Mutating an antibody against a CxxH/CxxC protein from Exiguobacterium

A tyrosine on a loop, just beyond an acidic helix, marked the binding site on this target, a CxxH/CxxC protein of the BA_5709 family from Exiguobacterium. The binder was an antibody Fv. Every structure and binding outcome here was predicted by computer, not measured.

Target sequence: MKKRRRFFFKEEKAVEKKVCKEHVEIALDIIVDETGEYPLLEELSTSGQVKCEFCDADATYVVSSKK

Starting antibody: VH: QVQLQESGPGLVKPSETLSLTCTVSGGSVSRKGRILGWIRQPPGKGLEWIGSIPLNETPYYNPSLKSRVTISVDTSKNQFSLKMNSMTAADTAVYYCARILPFRSPSQPGNLISAFRYWGQGTLVTVSS VL: QSALTQPPSVSGAPGQRVAISCTGSSANIGALDGVHWYQQLPRTAPKLLIYGSSYRASGVPDRFSGSQSGTSASLVITGLQPEDEADYFCQSFDDITGRSVFGTGTKVTVL

Backbone model:
Amino acid sequence: MKKRRRFFFKEEKAVEKKVCKEHVEIALDIIVDETGEYPLLEELSTSGQVKCEFCDADATYVVSSKK
Amino acid sequence: QVQLQESGPGLVKPSETLSLTCTVSGGSVSRKGRILGWIRQPPGKGLEWIGSIPLNETPYYNPSLKSRVTISVDTSKNQFSLKMNSMTAADTAVYYCARILPFRSPSQPGNLISAFRYWGQGTLVTVSS
Amino acid sequence: QSALTQPPSVSGAPGQRVAISCTGSSANIGALDGVHWYQQLPRTAPKLLIYGSSYRASGVPDRFSGSQSGTSASLVITGLQPEDEADYFCQSFDDITGRSVFGTGTKVTVL
């Protein structure tokens, strides 16, 4: 019986941070640290519905590891 | 936050080799997705890209400098280095280390946007006999 | 590719609008990587202002804006302030060679 090699059991789900313009760069840095992948930067289609993860401003961007 | 600090000699004799080191703090040079670079600026003149090195990849060099430049990374010290052979007076400049935080374009997600986000304060290197 | 082309200098009075052009080729600015802009105050390191042609870096006032069309890019400063007196450089990535290319630099003078 072939032994299974140890591998990460983390499912590769997208990591996502919703941020204001002032916190885009820190979110990019965190996504790279957490995933080791180049993050995607997108504008949020509906501003004002979610707060920035790092301050009280409205989130206007999403940084993610999808794809 | 990420900070970069250049170190090395401020004076180099003609024909000698320049050796500079950039120490990174507040972040790792070893993480995939980080690209490190060297840029120089002669006094009163513009910025000239010297070269960049992605983790675990071959360095890219400015073609005009490629024959005399080596960029390397020491992950155990969280540092990267520049060596430039055969220095001349024309190589007198402020030398900056810098780090890209690359990300993918929203309109073309296969494309990589690569701005130099973090810069060292720069170190003046003078080439004089 | 050598350097991206910028005007050597532009000037304006406080409150006015100035624009800085950056001209390249289809291999750099014309590629999909965009154009980045740096401000360099006297005797300091460059500071990222604009990335991906139009995104403002954190802490950069709204009076700075960037755009791109074809193989050219533009940095616009509205409401010009004395502290905007600096050198400005554009930069793009060359998709064919994998190399960074800086512009020739533009000195902004506030009159």
């Amino acid at each position: 019986m072939k032994k299974r090699r140890r591998f990460f059991f983390k499912e590769e789900k997208a990591v996502e941070k919703k941020v204001c313009k002032e916190h885009v760069e820190i979110a990019l840095d965190i996504i790279v640290d957490e995933t080791g992948e180049y993050p995607l930067l997108e504008e949020l289609s509906t501003s004002g519905q979610v707060k920035c993860e790092f301050c009280d401003a409205d989130a206007t961007y999403v940084v993610s590891s999808k794809k | 936050q990420v900070q970069l600090q250049e170190s090395g000699p401020g004076l180099v004799k003609p024909s000698e080799t320049l050796s500079l080191t950039c120490t990174v703090s507040g972040g790792s040079v070893s993480r995939k997705g980080r690209i490190l670079g060297w840029i120089r600026q002669p006094p009163g003149k513009g910025l000239e890209w010297i070269g960049s090195i992605p983790l675990n990849e071959t360095p890219y060099y400015n073609p005009s400098l490629k024959s005399r430049v080596t960029i390397s990374v020491d992950t155990s010290k969280n540092q990267f280095s520049l060596k430039m052979n055969s220095m001349t007076a024309a190589d007198t400049a402020v030398y900056y280390c810098a780090r890209i935080l690359p990300f993918r374009s929203p309109s073309q997600p296969g494309n990589l946007i690569s701005a130099f986000r973090y810069w060292g304060q720069g170190t003046l290197v003078t080439v004089s006999s | 590719q050598s350097a991206l082309t910028q005007p050597p200098s532009v000037s304006g009075a406080p409150g006015q609008r100035v624009a800085i052009s950056c001209t390249g080729s289809s291999a750099n600015i014309g590629a999909l990587d965009g154009v980045h802009w740096y401000q360099q105050l006297p005797r300091t390191a460059p500071k990222l202002l604009i990335y991906g042609s139009s995104y403002r870096a954190s802490g950069v006032p709204d009076r700075f804006s960037g755009s791109q069309s074809g193989t050219s890019a533009s940095l616009v400063i509205t409401g010009l302030q004395p502290e905007d007196e600096a050198d400005y450089f554009c930069q793009s990535f060359d998709d064919i060679t994998g190399r960074s290319v800086f512009g020739t630099g533009t000195k902004v003078t506030v009159l």

Antibody residues are labelled HC (heavy chain) or LC (light chain) and numbered sequentially along each chain; unlabelled residues belong to the target. The tyrosine was Y38, and the helix carried E25, L28, D29, V32 and D33. Each variant was built on and compared with the reference, the best design so far, initially the starting antibody.

1. The mutation was L to F at HC position 112, where the leucine rested against Y38. Predicted binding was about the same. The phenylalanine made no lasting contact, suggesting that this contact with Y38 was dispensable.

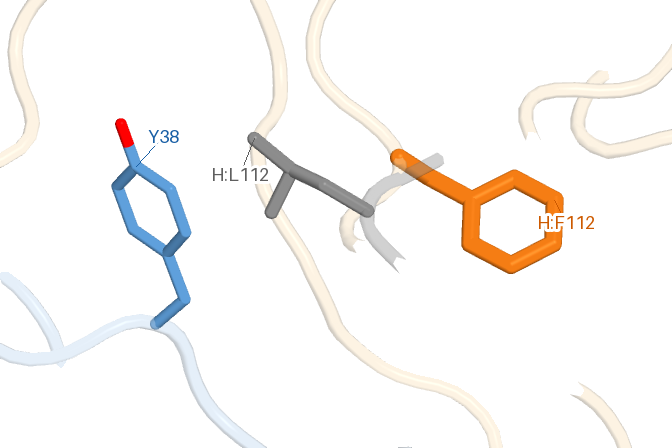
L to F at HC position 112 beside Y38, with the old side chain gray, the new one orange and the target's residues blue. In every panel, a dashed line is a polar contact in that particular model; a bond that most other predictions lack is treated as absent in the text.

2. This variant combined R to N at HC position 31, L to Y at 101 and R to K at 117. HC R31 had hydrogen-bonded to the D33 backbone, HC L101 had touched E25, L28 and D29, and HC R117 had formed a salt bridge with E25. It was a far poorer predicted binder. No reliable pose emerged, and no single mutation could be blamed.

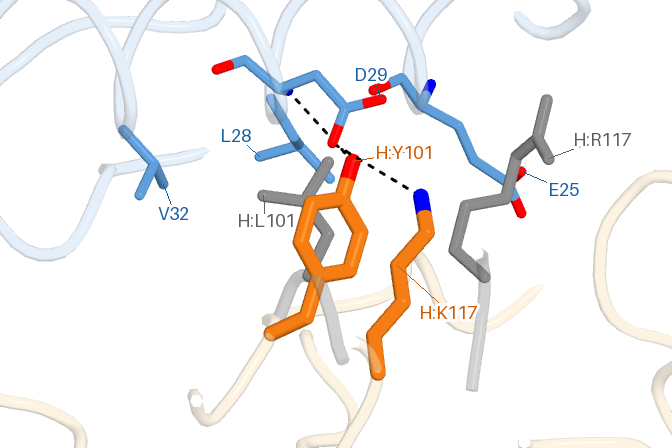
L to Y at HC position 101 and R to K at 117, with E25, L28, D29 and V32.

3. P to E at HC position 102 replaced a proline lying against Y38. This was predicted to impair binding severely. The antibody could not be placed with confidence; a carboxylate probably suited neither the aromatic ring nor the acidic surface nearby.

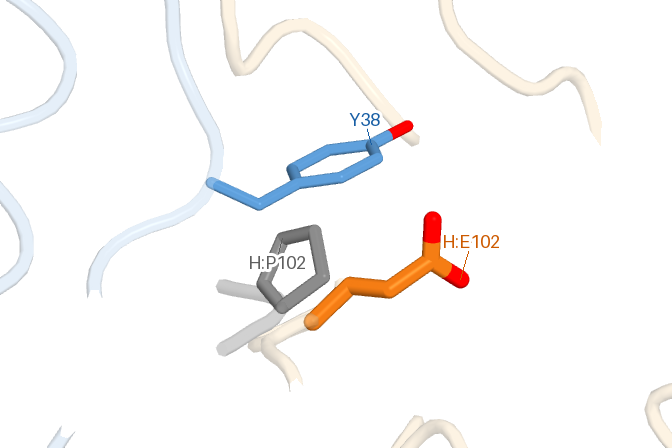
P to E at HC position 102, overlaid on the reference pose beside Y38.

4. L to K at HC position 101 came with P to S at 102 and R to Q at 117. The original residues had contacted the helix, Y38 and E25, respectively. The variant was far inferior by the score and had no trustworthy pose. Losing nonpolar packing, the salt bridge or both could have been responsible.

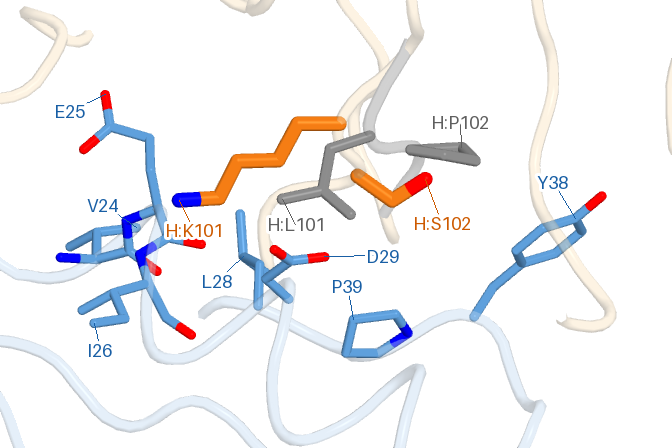
L to K at HC position 101 and P to S at 102, overlaid on the reference pose near E25, L28, D29 and Y38.

5. Y to W at LC position 51 enlarged a framework residue that leaned on E25. Expected affinity hardly changed. In a shifted pose, the tryptophan reached L28 as well, and LC S58 gained a hydrogen bond to E25. Either aromatic ring apparently served here.

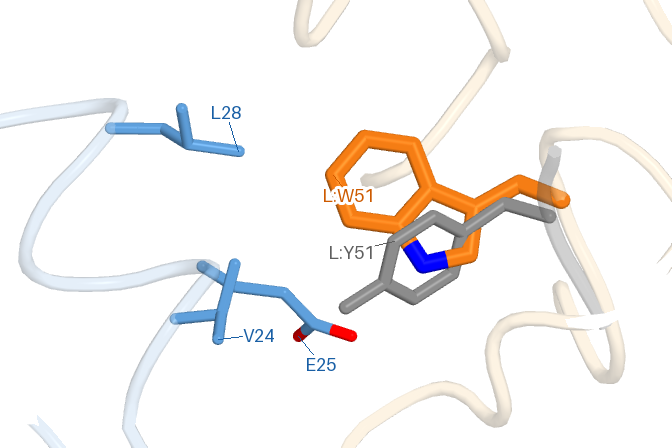
Y to W at LC position 51 near V24, E25 and L28, with the reference overlaid on the new pose.

6. F to K at HC position 103 exchanged a ring nestled among L28, P39 and L41. The modelled interaction became much weaker, with no dependable pose. Those target residues formed a hydrophobic patch, where burying a charged amine would likely be costly.

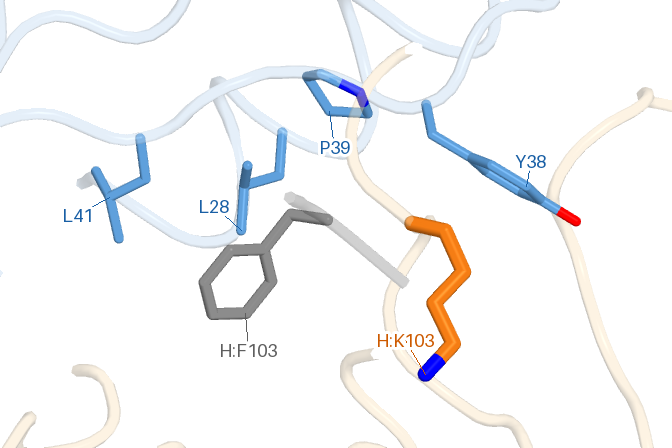
F to K at HC position 103, overlaid on the reference pose among L28, Y38, P39 and L41.

7. The mutation was R to A at HC position 104. The arginine had touched Y38 and L40 and hydrogen-bonded to the backbones of Y38 and K66, while its own backbone paired with that of P39. Predicted binding held steady. Only the P39 pairing survived, so the long side chain seemed to add little.

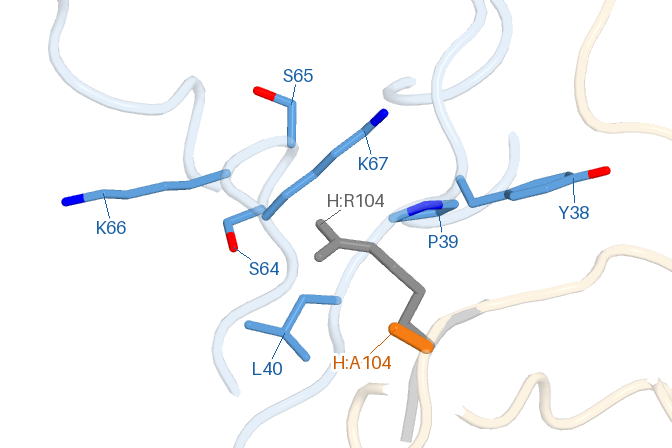
R to A at HC position 104, with Y38, P39, L40 and K66.

8. L to I at HC position 101 and R to P at 117 were joined by S to N at LC position 58. All the original residues had contacted E25, the serine through a backbone hydrogen bond. The combination was expected to reduce affinity sharply and gave no credible pose. Proline could not keep the salt bridge and might have distorted the loop, but its effect was not isolated.

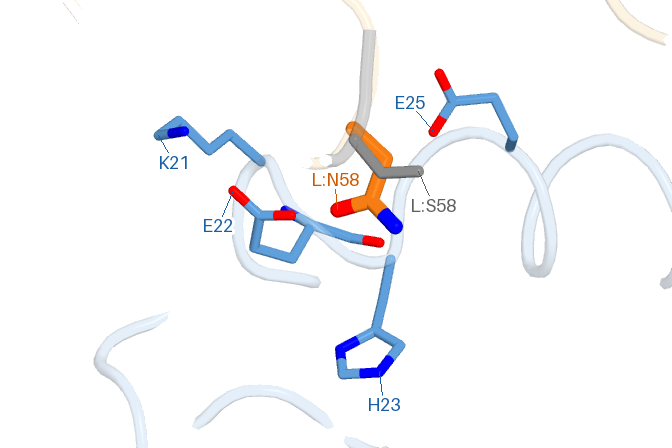
S to N at LC position 58, overlaid on the reference pose near K21, E22 and E25.

9. This variant carried R to D at HC position 31, G to R at 33 and S to N at 105. HC R31 had contacted D33, HC G33 had grazed V32 and Y38, and HC S105 had brushed L40. Predicted binding was far poorer, and the pose was uncertain. Repulsion between the new aspartate and D33, or crowding by the new arginine, were possible causes.

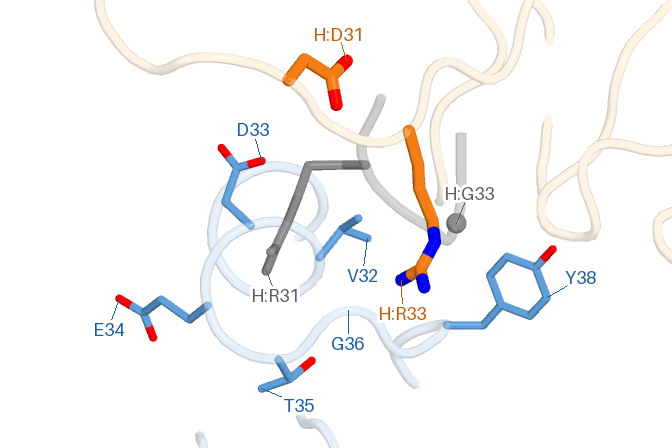
R to D at HC position 31 and G to R at 33, overlaid on the reference pose near V32, D33 and Y38.

10. P to E at HC position 109 altered a residue with no lasting target contact. The variant was about level by the score. The glutamate only skimmed K2 and R4, perhaps too loosely for charge attraction to matter. As the pose shifted, HC L55 met Y38 and HC R31 left D33.

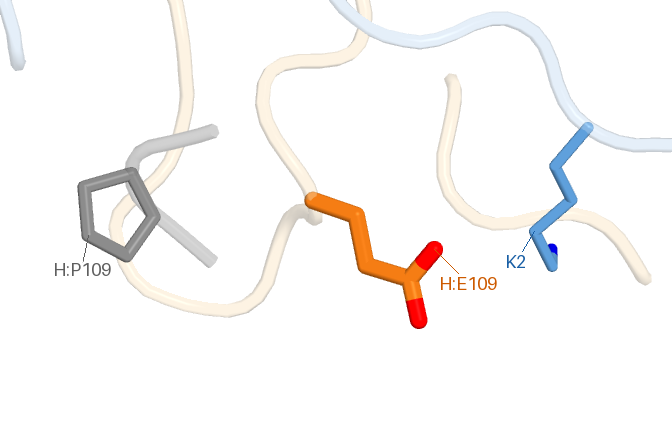
P to E at HC position 109 near K2, with the reference overlaid on the new pose.

11. R to S at HC position 34 accompanied L to F at 101 and L to W at 112. The arginine had formed salt bridges with D29 and D33, and the leucines had touched the helix and Y38, respectively. The modelled interaction weakened greatly, leaving no reliable pose. Lost charge pairing and added bulk were both plausible causes.

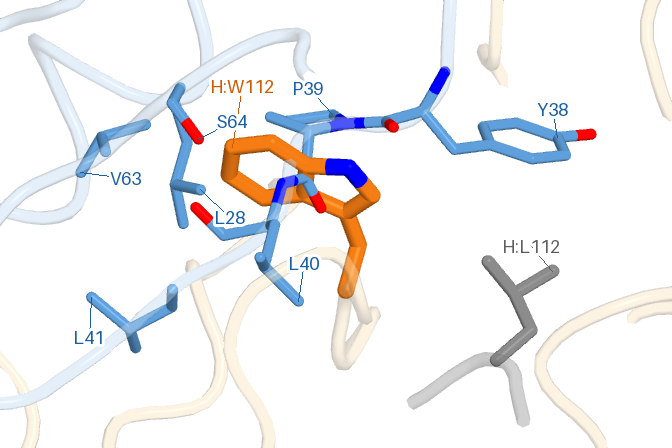
L to W at HC position 112, overlaid on the reference pose near Y38, P39, L40 and L41.

12. R to Q at HC position 31 replaced the arginine that lay against D33 and bonded to its backbone. This was predicted to improve binding, and the variant became the reference. The glutamine had no steady contact, but HC S28 gained a hydrogen bond to D33, and the LC V60 backbone one to K21. The LC V60 bond had also appeared in variant 1 without benefit, so the contacts did not clearly explain the gain.

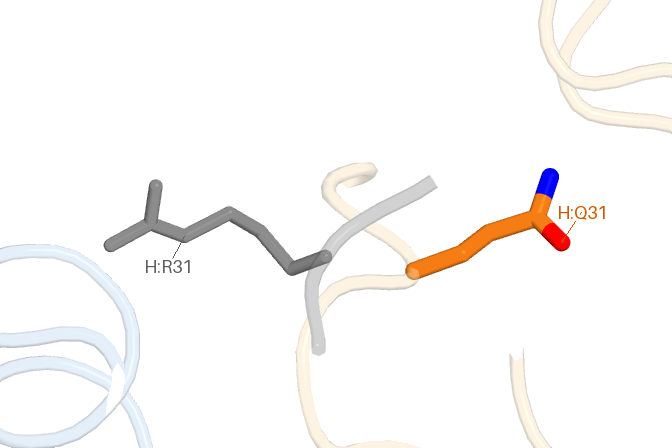
R to Q at HC position 31, with the reference overlaid on the new pose and no target residue close enough to draw.

13. The mutation was L to W at HC position 101, where the leucine now sat against L28, D29 and V32. The variant was a much poorer predicted binder. Tryptophan kept only L28, while HC P106 lost L40 and LC S58 lost its bond to E25. The large ring probably fitted badly against the helix.

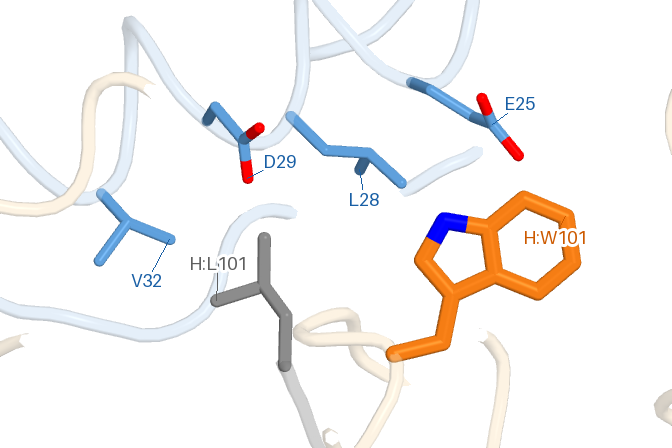
L to W at HC position 101, with E25, L28, D29 and V32.

14. The mutation was R to Y at HC position 104. In this reference the arginine touched L40, bonded to the backbones of Y38, K66 and K67, and paired backbone to backbone with P39 and L41. Expected affinity was essentially unchanged. Tyrosine lay against Y38 and L40 and kept the backbone pairing, which, as with alanine, seemed to matter more than the side chain.

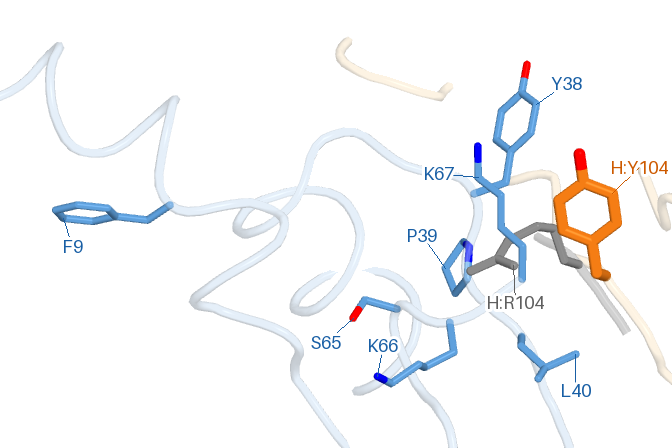
R to Y at HC position 104, with Y38, P39, L40, K66 and K67.

15. P to V at HC position 102 exchanged the proline resting on Y38. The modelled interaction got stronger, making this the new reference. Valine kept that contact, and a shift in pose brought HC L55 onto G36, E37 and Y38, although the HC R34 salt bridge to D29 and the HC S28 bond to D33 were lost. Unlike glutamate, valine stayed nonpolar, and it may have let the loop settle in a way that proline could not.

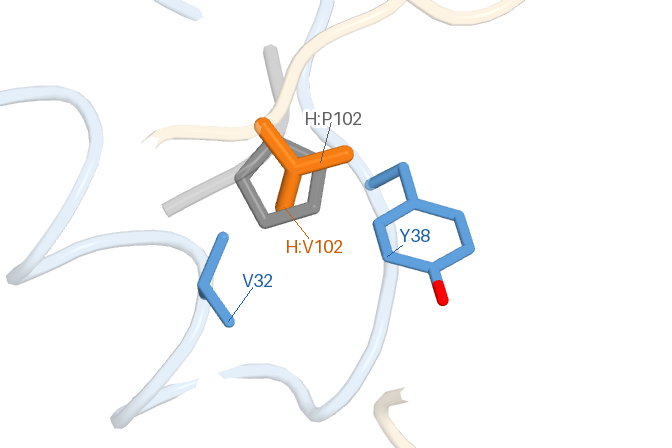
P to V at HC position 102 near V32 and Y38, with the reference overlaid on the new pose.

16. L to K at HC position 55 replaced a leucine that now touched V32, G36, E37 and Y38. The variant was inferior by the score. Lysine found no stable contact and the pose moved. HC R34 formed salt bridges with D29 and D33, but these apparently could not make up for the lost packing.

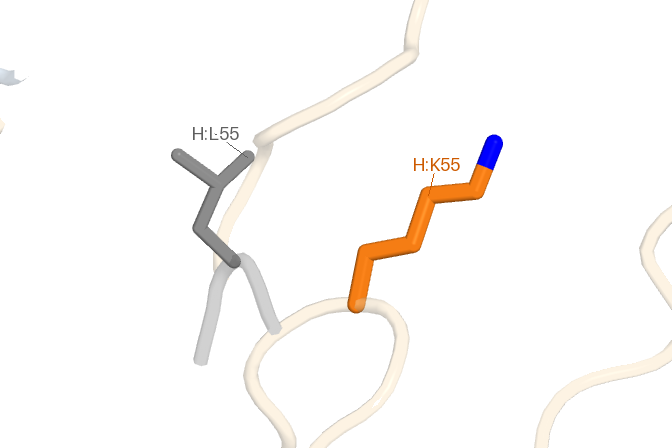
L to K at HC position 55, with the reference overlaid on the new pose and no target residue close enough to draw.

17. Q to S at HC position 31, G to V at 33 and I to D at 100 changed residues that had no steady target contact. Together they were expected to enhance affinity, and all were carried into a new reference. The valine packed against V32 and Y38, the serine grazed V32, and the aspartate made no lasting contact. In the shifted pose, HC R34 regained its D29 salt bridge and touched V32, while HC L55 left G36 and E37. The added nonpolar packing may have helped, but no mutation was tested alone.

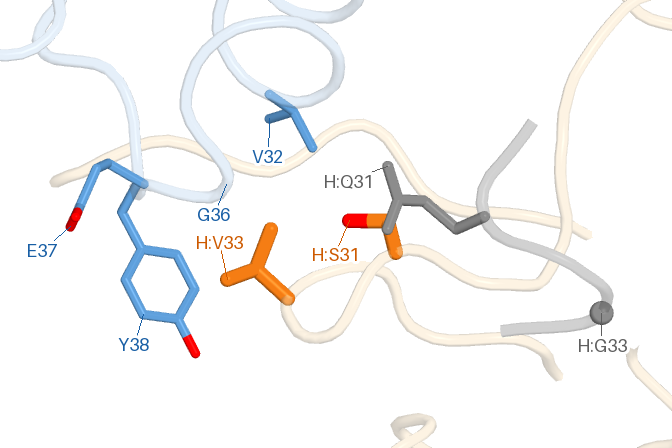
G to V at HC position 33 and Q to S at 31 near V32 and Y38, with the reference overlaid on the new pose.

18. D to Y at LC position 94 changed a residue with no persistent target contact. This was predicted to impair binding. The tyrosine made no steady contact either, but HC L101 lost L28 and LC Y51 lost a hydrogen bond to E25, while HC R117 regained packing against E25. The effect seemed indirect, and its cause was unclear.

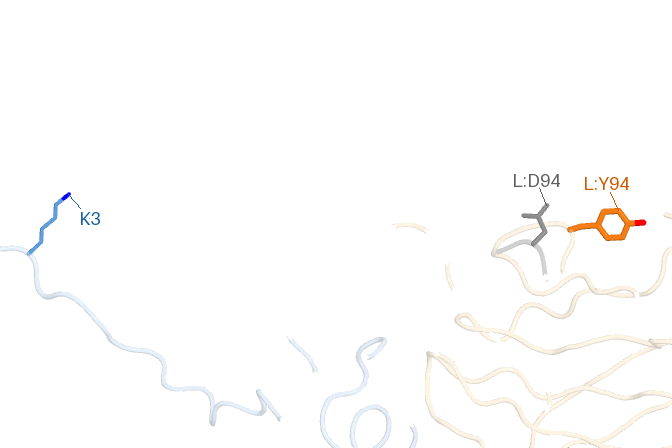
D to Y at LC position 94, with K3.

Variant 17 was the best design overall, a far better predicted binder than the starting antibody, with a confidently modelled interface. It differed from the start at HC S31, V33, D100 and V102.

Final antibody: VH: QVQLQESGPGLVKPSETLSLTCTVSGGSVSSKVRILGWIRQPPGKGLEWIGSIPLNETPYYNPSLKSRVTISVDTSKNQFSLKMNSMTAADTAVYYCARDLVFRSPSQPGNLISAFRYWGQGTLVTVSS VL: QSALTQPPSVSGAPGQRVAISCTGSSANIGALDGVHWYQQLPRTAPKLLIYGSSYRASGVPDRFSGSQSGTSASLVITGLQPEDEADYFCQSFDDITGRSVFGTGTKVTVL

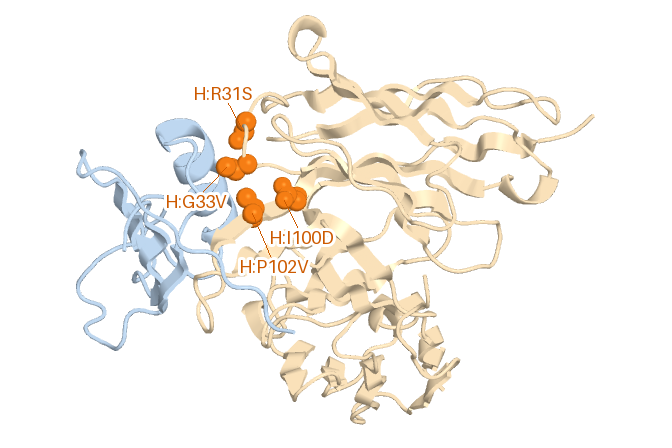
The final complex, with the target pale blue, the antibody pale orange and the side chains that differ from the start as orange spheres.

The predictions favored a nonpolar centre: an aromatic ring at HC position 103 against L28, P39 and L41, leucine at HC position 101 against the helix, and valine at HC position 102 against Y38. Valine at HC position 33 also covered V32 and Y38, though its benefit was seen only in combination. HC position 104 paired its backbone with P39 and tolerated very different side chains.

Around that centre, the best model matched the target's charges. HC R34 met D29 and D33, HC R99 met D29, HC R117 met E25, and LC D62 met K21, although none of these was mutated alone. LC Y51 and LC S58 hydrogen-bonded to E25, and LC Y55 lay against L41 and Y61.

The predictions argued against glutamate at HC position 102, lysine at HC positions 55 and 103, and tyrosine at LC position 94. They also argued against replacing HC L101: tryptophan there was strongly disfavored on its own, as was every combination that changed this leucine.